# Shaping a nanobody against the enamine deaminase RidA

The nanobody in this study covered a largely helical surface of RidA, an enamine deaminase from an unclassified Syntrophus. Two helical stretches and their adjoining loops presented a mixture of charged, polar and hydrophobic side chains. All structures and binding effects described here were predicted by computation, and none was measured.

Target sequence: METIRIRPKHFPVPVAPFSYAIKVIGGSFMFIPNQIPVDSRGQIVGKGDILSQATQVYENLKAILSERNVTFENIVKLTWYLTTRENWKPVVEVRNKYFKDKWPAATFVLLDRLSREDVLIELNAIAIIE

Starting binder sequence: EVQLVESGGGLVQAGGSLRLSCAASGFTIDDKIAYWYRQAPGKEREWVAAILSSGLASYADSVKGRFTISRDNSKNTVYLQMNSLKPEDTAVYYCNVLEISRKTPAKHYWGQGTQVTVSS

Co-folded model of the target and the binder:
């Protein structure tokens, strides 16, 4: 299993934590659906609190990755959804506590509403496993 | 061992101000997210404010413009400045510090709480 991060010639070093493209050779794909900011009882954590919600969706993602003994470094694609642009900066700061230097290809989406009332953020991922 | 100790609570008249402190020992808060929560009798604990290690802060709608969360990493302490206090702000206020690790579940440290009572 091998990943190659591709930066096109003359492209700048990314100003945000993402990769321009990732080539994957071997291994298997793990497709992870949208994680919502719910605890083990299915209750939304931190109503109105983007920092608690962002932390919870990343912790839910971490738990799924741990089922195959992989980490955030194994994520090759991350898509995240917000309900307002003002939440972008705090979410990026939370994200930076989970990723170090092996950034996924990333897509950001703004929507009027997400899957449930009071949900401020959702994210999904594609990870690679052995 | 790890401790969080809140102080600065008490009785105050409506319109008044209080400043809560949360002193951490046994670990540093420098790289951690800090929170204030509150719980009134018979109610669920609710989020009040949060502050990132960068100093970026956020607030519950009910306290915006009246409360300010801050941190002083050199004193290993988190603060909540509460202005224009209302009777509905009466609650036990809890400090919480969140430690995020890439490999293990995130860990919440809780203080014991400090009572704030706002009289009409």
């Amino acid at each position: 299993m091998e990943t190659i991060r591709i930066r096109p010639k003359h492209f700048p070093v990314p100003v945000a934590p993402f990769s321009y493209a990732i080539k994957v050779i071997g291994g298997s794909f793990m497709f992870i659906p949208n994680q919502i900011p719910v605890d083990s009882r299915g209750q939304i954590v931190g109503k109105g609190d983007i920092l608690s919600q962002a932390t919870q969706v990343y912790e839910n993602l971490k738990a799924i990755l741990s089922e195959r003994n992989v980490t955030f470094e194994n994520i090759v694609k991350l898509t995240w959804y917000l309900t307002t642009r003002e939440n972008w900066k705090p979410v990026v700061e939370v994200r930076n506590k989970y990723f170090k230097d092996k950034w996924p290809a990333a897509t950001f989406v703004l929507l009027d509403r997400l899957s449930r009332e009071d949900v401020l953020i959702e994210l999904n991922a594609i990870a690679i496993i052995e | 061992e790890v401790q969080l100790v809140e102080s600065g609570g008490g009785l105050v008249q409506a319109g008044g101000s209080l400043r809560l402190s949360c002193a951490a020992s046994g670990f540093t808060i420098d790289d951690k997210i800090a929170y204030w929560y509150r719980q009134a009798p018979g109610k669920e604990r609710e989020w009040v404010a949060a502050i990132l290690s960068s100093g970026l802060a956020s607030y519950a709608d009910s306290v915006k413009g009246r409360f300010t969360i801050s941190r002083d990493n050199s004193k290993n302490t988190v603060y909540l400045q509460m202005n224009s206090l209302k009777p509905e702000d009466t609650a036990v206020y809890y400090c919480n510090v969140l430690e995020i690790s890439r490999k293990t579940p995130a860990k919440h440290y809780w203080g014991q709480g400090t009572q704030v009572t706002v009289s009409s």

Residues are numbered sequentially along each chain, without an antibody numbering scheme. At the outset, the binder's first complementarity-determining loop (CDR1) met target Lys97, CDR2 covered target Leu51, Lys89, Pro90, Glu93 and Lys97, and CDR3 reached target Thr55, Glu59, Lys62, Lys97, Tyr98 and Lys100. Each candidate was built from and compared with the parent sequence, meaning the best design so far, and only improvements were carried forward.

## 1. Ser53Gly

In the Ser53Gly variant, predicted recognition of the target was better. The CDR2 serine had formed a hydrogen bond to target Lys97, whereas glycine made no lasting contact, and binder Trp47 also lost its bond to target Asp49. These losses did not explain the gain, although glycine's backbone freedom may have suited the loop. Gly53 entered the parent sequence.

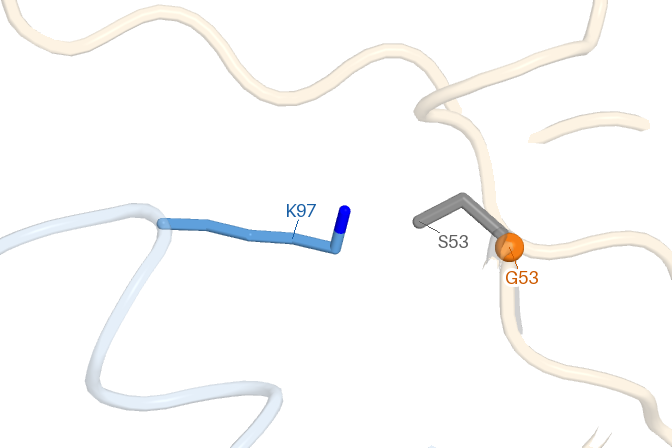
Ser53Gly is shown near target Lys97, with the old side chain in gray, the new residue in orange and the target in blue. The close-ups each come from a single predicted structure, whose polar contacts are dashed; the text follows the consensus of the predictions, so the two can differ.

## 2. Ile100Val

The Ile100Val variant was predicted to lose much of its affinity. In CDR3, isoleucine had rested against target Thr55, Lys97 and Tyr98. Valine, one carbon smaller, kept the last two contacts but no longer reached Thr55. Although binder Arg102 gained contact with target Tyr98, the result suggested that bridging the two helices mattered more.

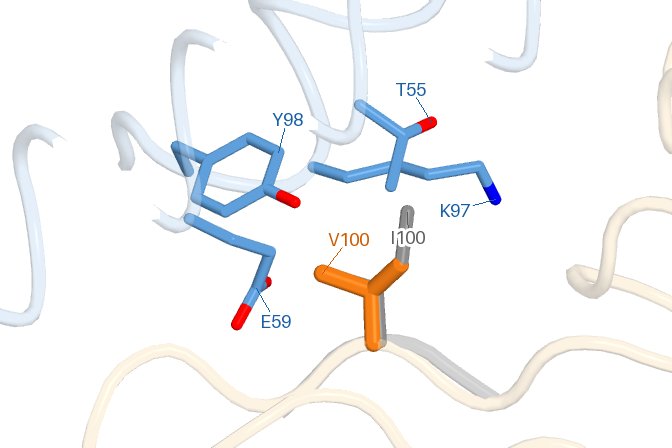
Ile100Val is shown with target Thr55, Glu59, Lys97 and Tyr98.

## 3. Ala106Ser

For Ala106Ser, the predicted outcome was a large loss of affinity. This CDR3 alanine had lain against target Glu59 and bonded to it through the backbone. Serine replaced that arrangement with hydrogen bonds to target Glu59 and Lys62, while binder Arg102 picked up target Tyr98. A hydroxyl must shed water to enter an interface, and the new bonds may not have repaid that cost.

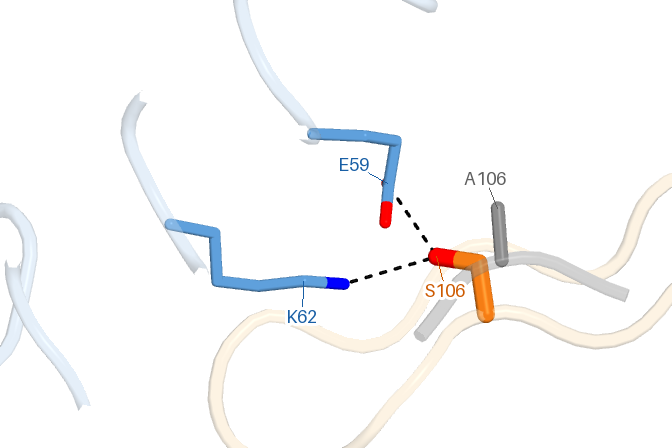
Ala106Ser is shown with target Glu59 and Lys62.

## 4. Leu52Tyr

The prediction for Leu52Tyr put binding sharply down. The CDR2 leucine had nestled against target Leu51, Pro90 and Glu93, but the tyrosine variant could not be placed reliably on the target. A long, rigid phenol probably did not fit the space that leucine had occupied.

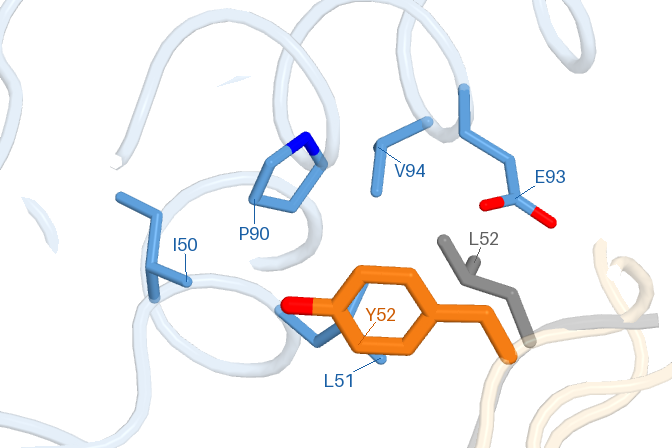
Leu52Tyr is shown with target Ile50, Leu51, Pro90, Glu93 and Val94.

## 5. Leu98Phe

Compared with the parent sequence, Leu98Phe was computed to bind far worse. Leucine in CDR3 had leaned on target Thr55, and with phenylalanine no dependable binding arrangement emerged. Both residues are hydrophobic, so size or shape was the likelier difficulty.

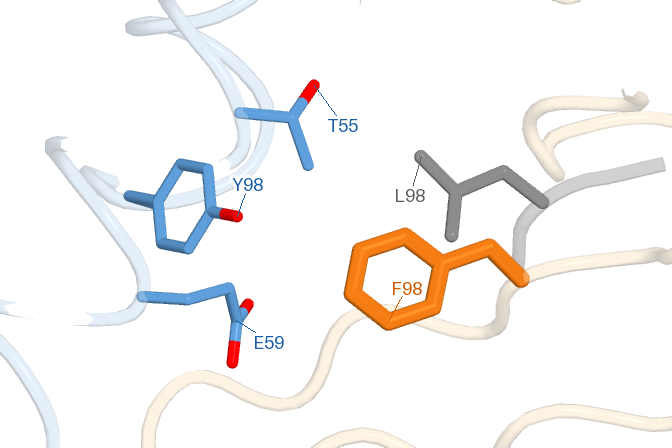
Leu98Phe is shown with target Thr55, Glu59 and Tyr98.

## 6. Ile51Tyr

When the binder took on Ile51Tyr, its modelled engagement with the target was greatly impaired. The CDR2 isoleucine had made no persistent target contact, and tyrosine only grazed target Leu51. Binder Ala50 and Leu56 gained contacts with target Leu51 and Glu93, respectively, but binder Ser54 lost its hydrogen bond to that glutamate. The larger side chain may have shifted the loop from within.

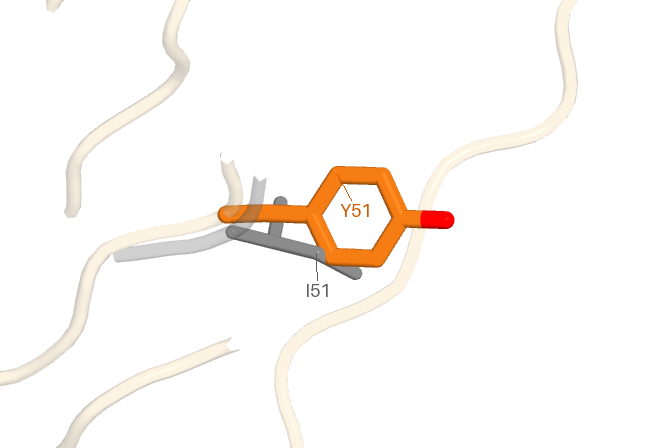
Ile51Tyr is shown with no target residue near enough to be drawn.

## 7. Ile33Leu/Ala106Val

In the Ile33Leu/Ala106Val variant, predicted recognition was much poorer. Binder residue 33, in CDR1, switched its contact from target Lys97 to target Leu51, while Val106 kept both of alanine's interactions with target Glu59. Binder Leu98 lost target Thr55, though binder Leu56 and Arg102 gained target Glu93 and Tyr98, respectively. The decline could not be assigned to either substitution alone.

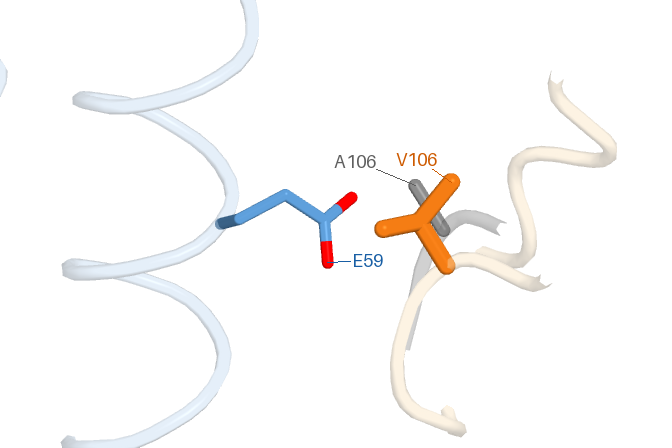
Ala106Val is shown with target Glu59.

## 8. Ala50Ile/Ser54Leu

The Ala50Ile/Ser54Leu variant lost a great deal of predicted affinity. In CDR2, Ala50 had only brushed target Leu51, and Ser54 had hydrogen-bonded to target Glu93. The candidate yielded no trustworthy model of the complex. Crowding at position 50, removal of the hydroxyl at position 54, or both could have been responsible.

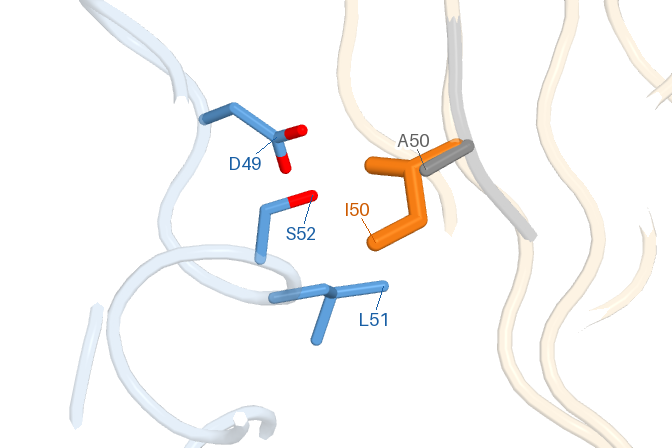
Ala50Ile is shown with target Asp49, Leu51 and Ser52, with the variant laid onto the parent's pose.

## 9. Ser101Tyr

The computed outcome of Ser101Tyr was a steep loss of affinity. The CDR3 serine had bonded to target Lys62 through its backbone, and with tyrosine the binder's placement became uncertain. Tyrosine has the same backbone groups, so its bulk may have prevented the loop from presenting them.

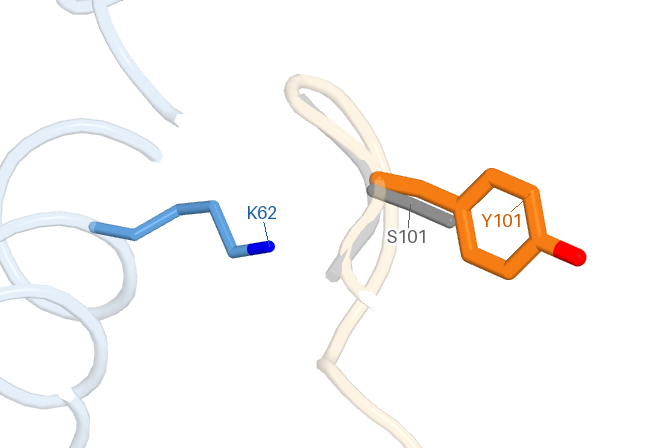
Ser101Tyr is shown with target Lys62.

## 10. Leu52Tyr/Lys103Val

For Leu52Tyr/Lys103Val, predicted binding fell a long way. Binder Leu52 had contacted target Leu51, Pro90 and Glu93, whereas Lys103 in CDR3 had only skimmed target Lys62. No convincing bound structure was found. Leu52Tyr had been severely damaging by itself, so this candidate showed only that Lys103Val did not rescue it.

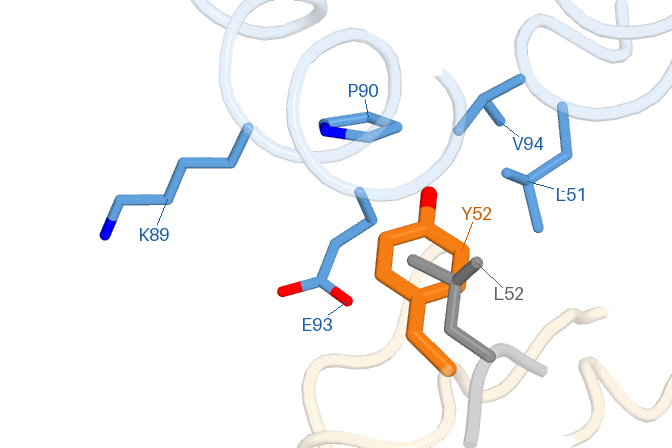
Leu52Tyr is shown with target Leu51, Lys89, Pro90, Glu93 and Val94.

## 11. Ala34Pro/Leu56Ile

Against the parent sequence, Ala34Pro/Leu56Ile was predicted to bind better. Residue 34 in CDR1 had no sustained target contact in either form, and Ile56 in CDR2 lay against target Lys89 and Pro90 as leucine had. Nearby, the backbones of binder Gly53 and Ser54 each gained a hydrogen bond to target Glu93. Proline and beta-branched isoleucine both restrict backbone conformation, so either may have helped position CDR2. Both were carried forward.

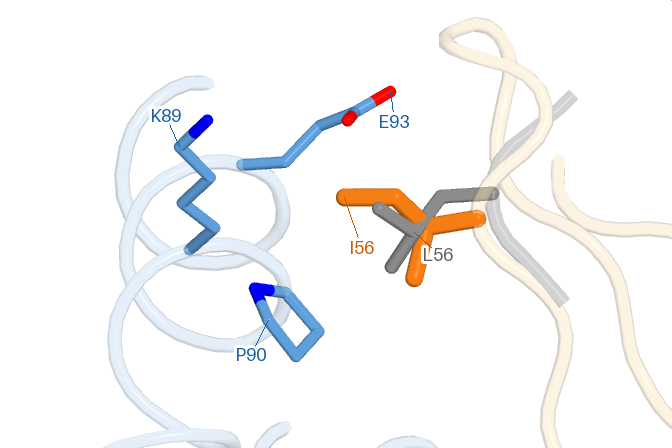
Leu56Ile is shown with target Lys89, Pro90 and Glu93.

## 12. Ser101Phe/Ala106Ile

With Ser101Phe/Ala106Ile, the binder's engagement was expected to be severely impaired. Ser101 and Ala106 had held the CDR3 backbone against target Lys62 and Glu59, respectively, and the candidate could not be positioned with any certainty. Backbone bonds require a close approach, which either larger side chain might have obstructed.

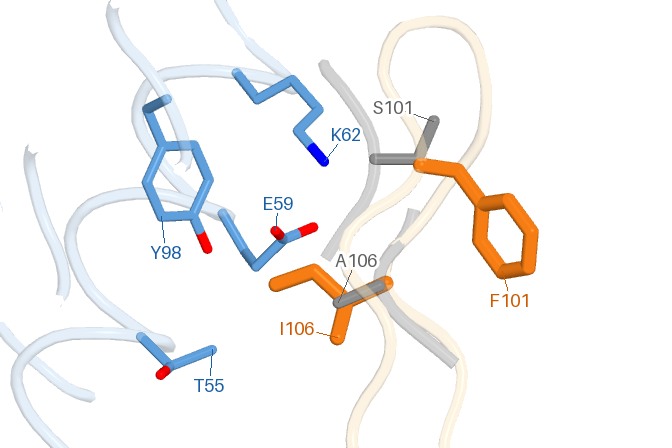
Ser101Phe and Ala106Ile are shown with target Thr55, Glu59, Lys62 and Tyr98, with the variant laid onto the parent's pose.

## 13. Ser54His

In the Ser54His variant, modelled recognition was far poorer. The CDR2 serine had bonded to target Glu93 through both backbone and side chain. Histidine made only glancing contact there, and the backbone bond from binder Gly53 disappeared as well. Imidazole can donate a hydrogen bond, but it apparently could not reproduce serine's compact geometry around the carboxylate.

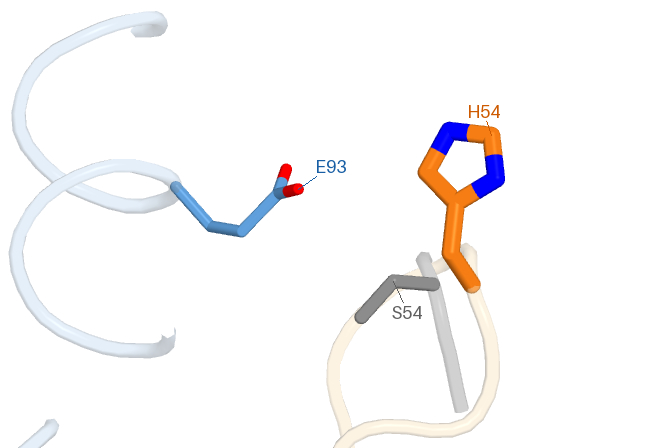
Ser54His is shown with target Glu93.

## 14. Ala106Arg

The Ala106Arg variant was computed to lose affinity heavily. Arginine still lay against target Glu59 and added a hydrogen bond to target Gln56, but alanine's backbone bond to the glutamate was gone. The long side chain probably displaced the CDR3 backbone, at a cost that placing a positive charge near an acidic residue did not offset.

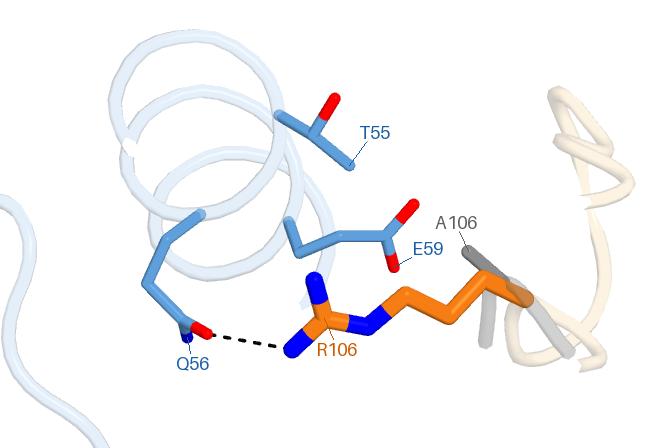
Ala106Arg is shown with target Thr55, Gln56 and Glu59.

## 15. Ala106Trp

For Ala106Trp, the predicted result was a major loss of affinity. Alanine's close fit against target Glu59 gave way to a complex that could not be modelled reliably. Together with the serine and arginine results, this suggested that the CDR3 position needed a side chain both small and nonpolar.

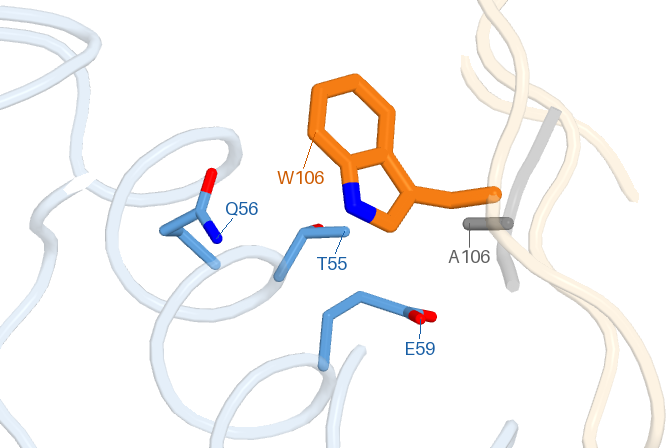
Ala106Trp is shown with target Thr55, Gln56 and Glu59.

## 16. His108Arg

The prediction for His108Arg put binding up. Histidine, near the end of CDR3, had made no stable target contact, whereas arginine formed a hydrogen bond to target Ser52. Binder Tyr35 also gained packing and a hydrogen bond with target Asp49, and the binder's framework Trp47 bonded to the backbone of target Lys47. Arginine's reach may have helped seat this edge of the interface. Arg108 joined the parent sequence.

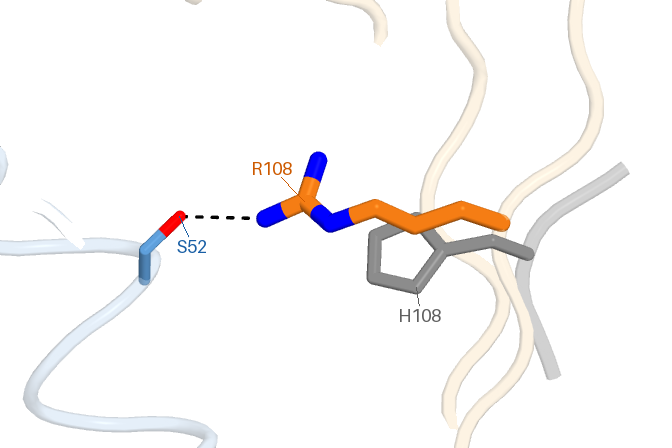
His108Arg is shown with target Ser52.

## 17. Ile56Leu/Arg108Tyr

Relative to the parent sequence, Ile56Leu/Arg108Tyr was predicted to bind far worse. Leucine in CDR2 still met target Lys89 and Pro90, and tyrosine in CDR3 still bonded to target Ser52. Binder Trp47 lost its bond to the backbone of target Lys47, while binder Arg102 gained packing against target Tyr98. These modest changes did not fully explain so large a decline, and neither substitution was isolated as its cause.

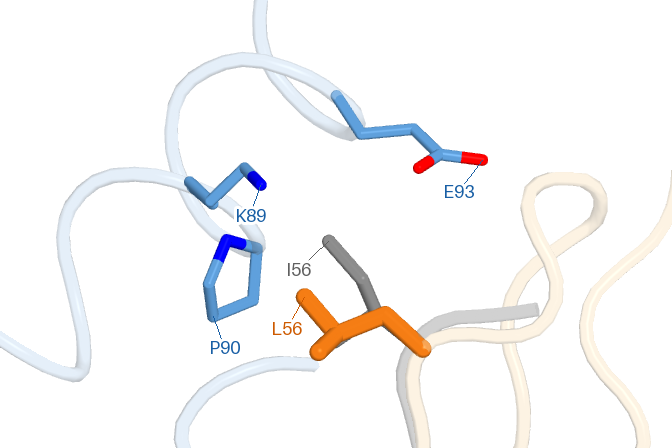
Ile56Leu is shown with target Lys89, Pro90 and Glu93.

## The resulting design and the target's preferences

The best design was candidate 16, which carried Ser53Gly/Ala34Pro/Leu56Ile/His108Arg. It was predicted to bind far better than the starting nanobody, and its interface was modelled with confidence.

Final binder sequence: EVQLVESGGGLVQAGGSLRLSCAASGFTIDDKIPYWYRQAPGKEREWVAAILGSGIASYADSVKGRFTISRDNSKNTVYLQMNSLKPEDTAVYYCNVLEISRKTPAKRYWGQGTQVTVSS

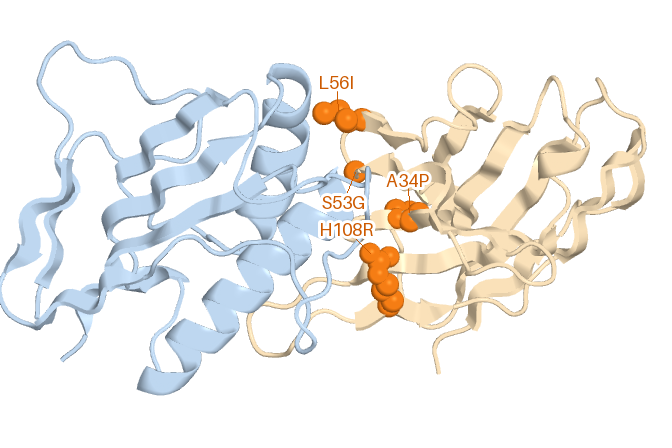
The final complex is shown with the target in pale blue, the binder in pale orange and the side chains that differ from the start as orange spheres.

The predictions favored closely fitted aliphatic side chains across the helices: binder Leu52 against target Leu51, Pro90 and Glu93, binder Leu98 against target Thr55, and binder Ile100 spanning target Thr55, Lys97 and Tyr98. Binder Ile56 covered target Lys89 and Pro90, although its contribution was never separated from that of accompanying substitutions.

They also favored small residues at several points where the binder's backbone met a charged side chain: Gly53 and Ser54 at target Glu93, Ser101 at target Lys62, and Ala106 at target Glu59. Binder Asp31 and Thr104 added backbone bonds to target Lys97 and Lys62, respectively. At the edge formed by target Lys47 through Ser52, the long, polar Arg108 was preferred to histidine, alongside binder Tyr35 and Trp47.

The predictions argued against the aromatic replacements tried at binder positions 51, 52, 54, 98, 101 and 106, against shortening Ile100, and against a polar or larger residue at 106. An added side-chain hydrogen bond was a poor exchange when it cost an existing backbone bond.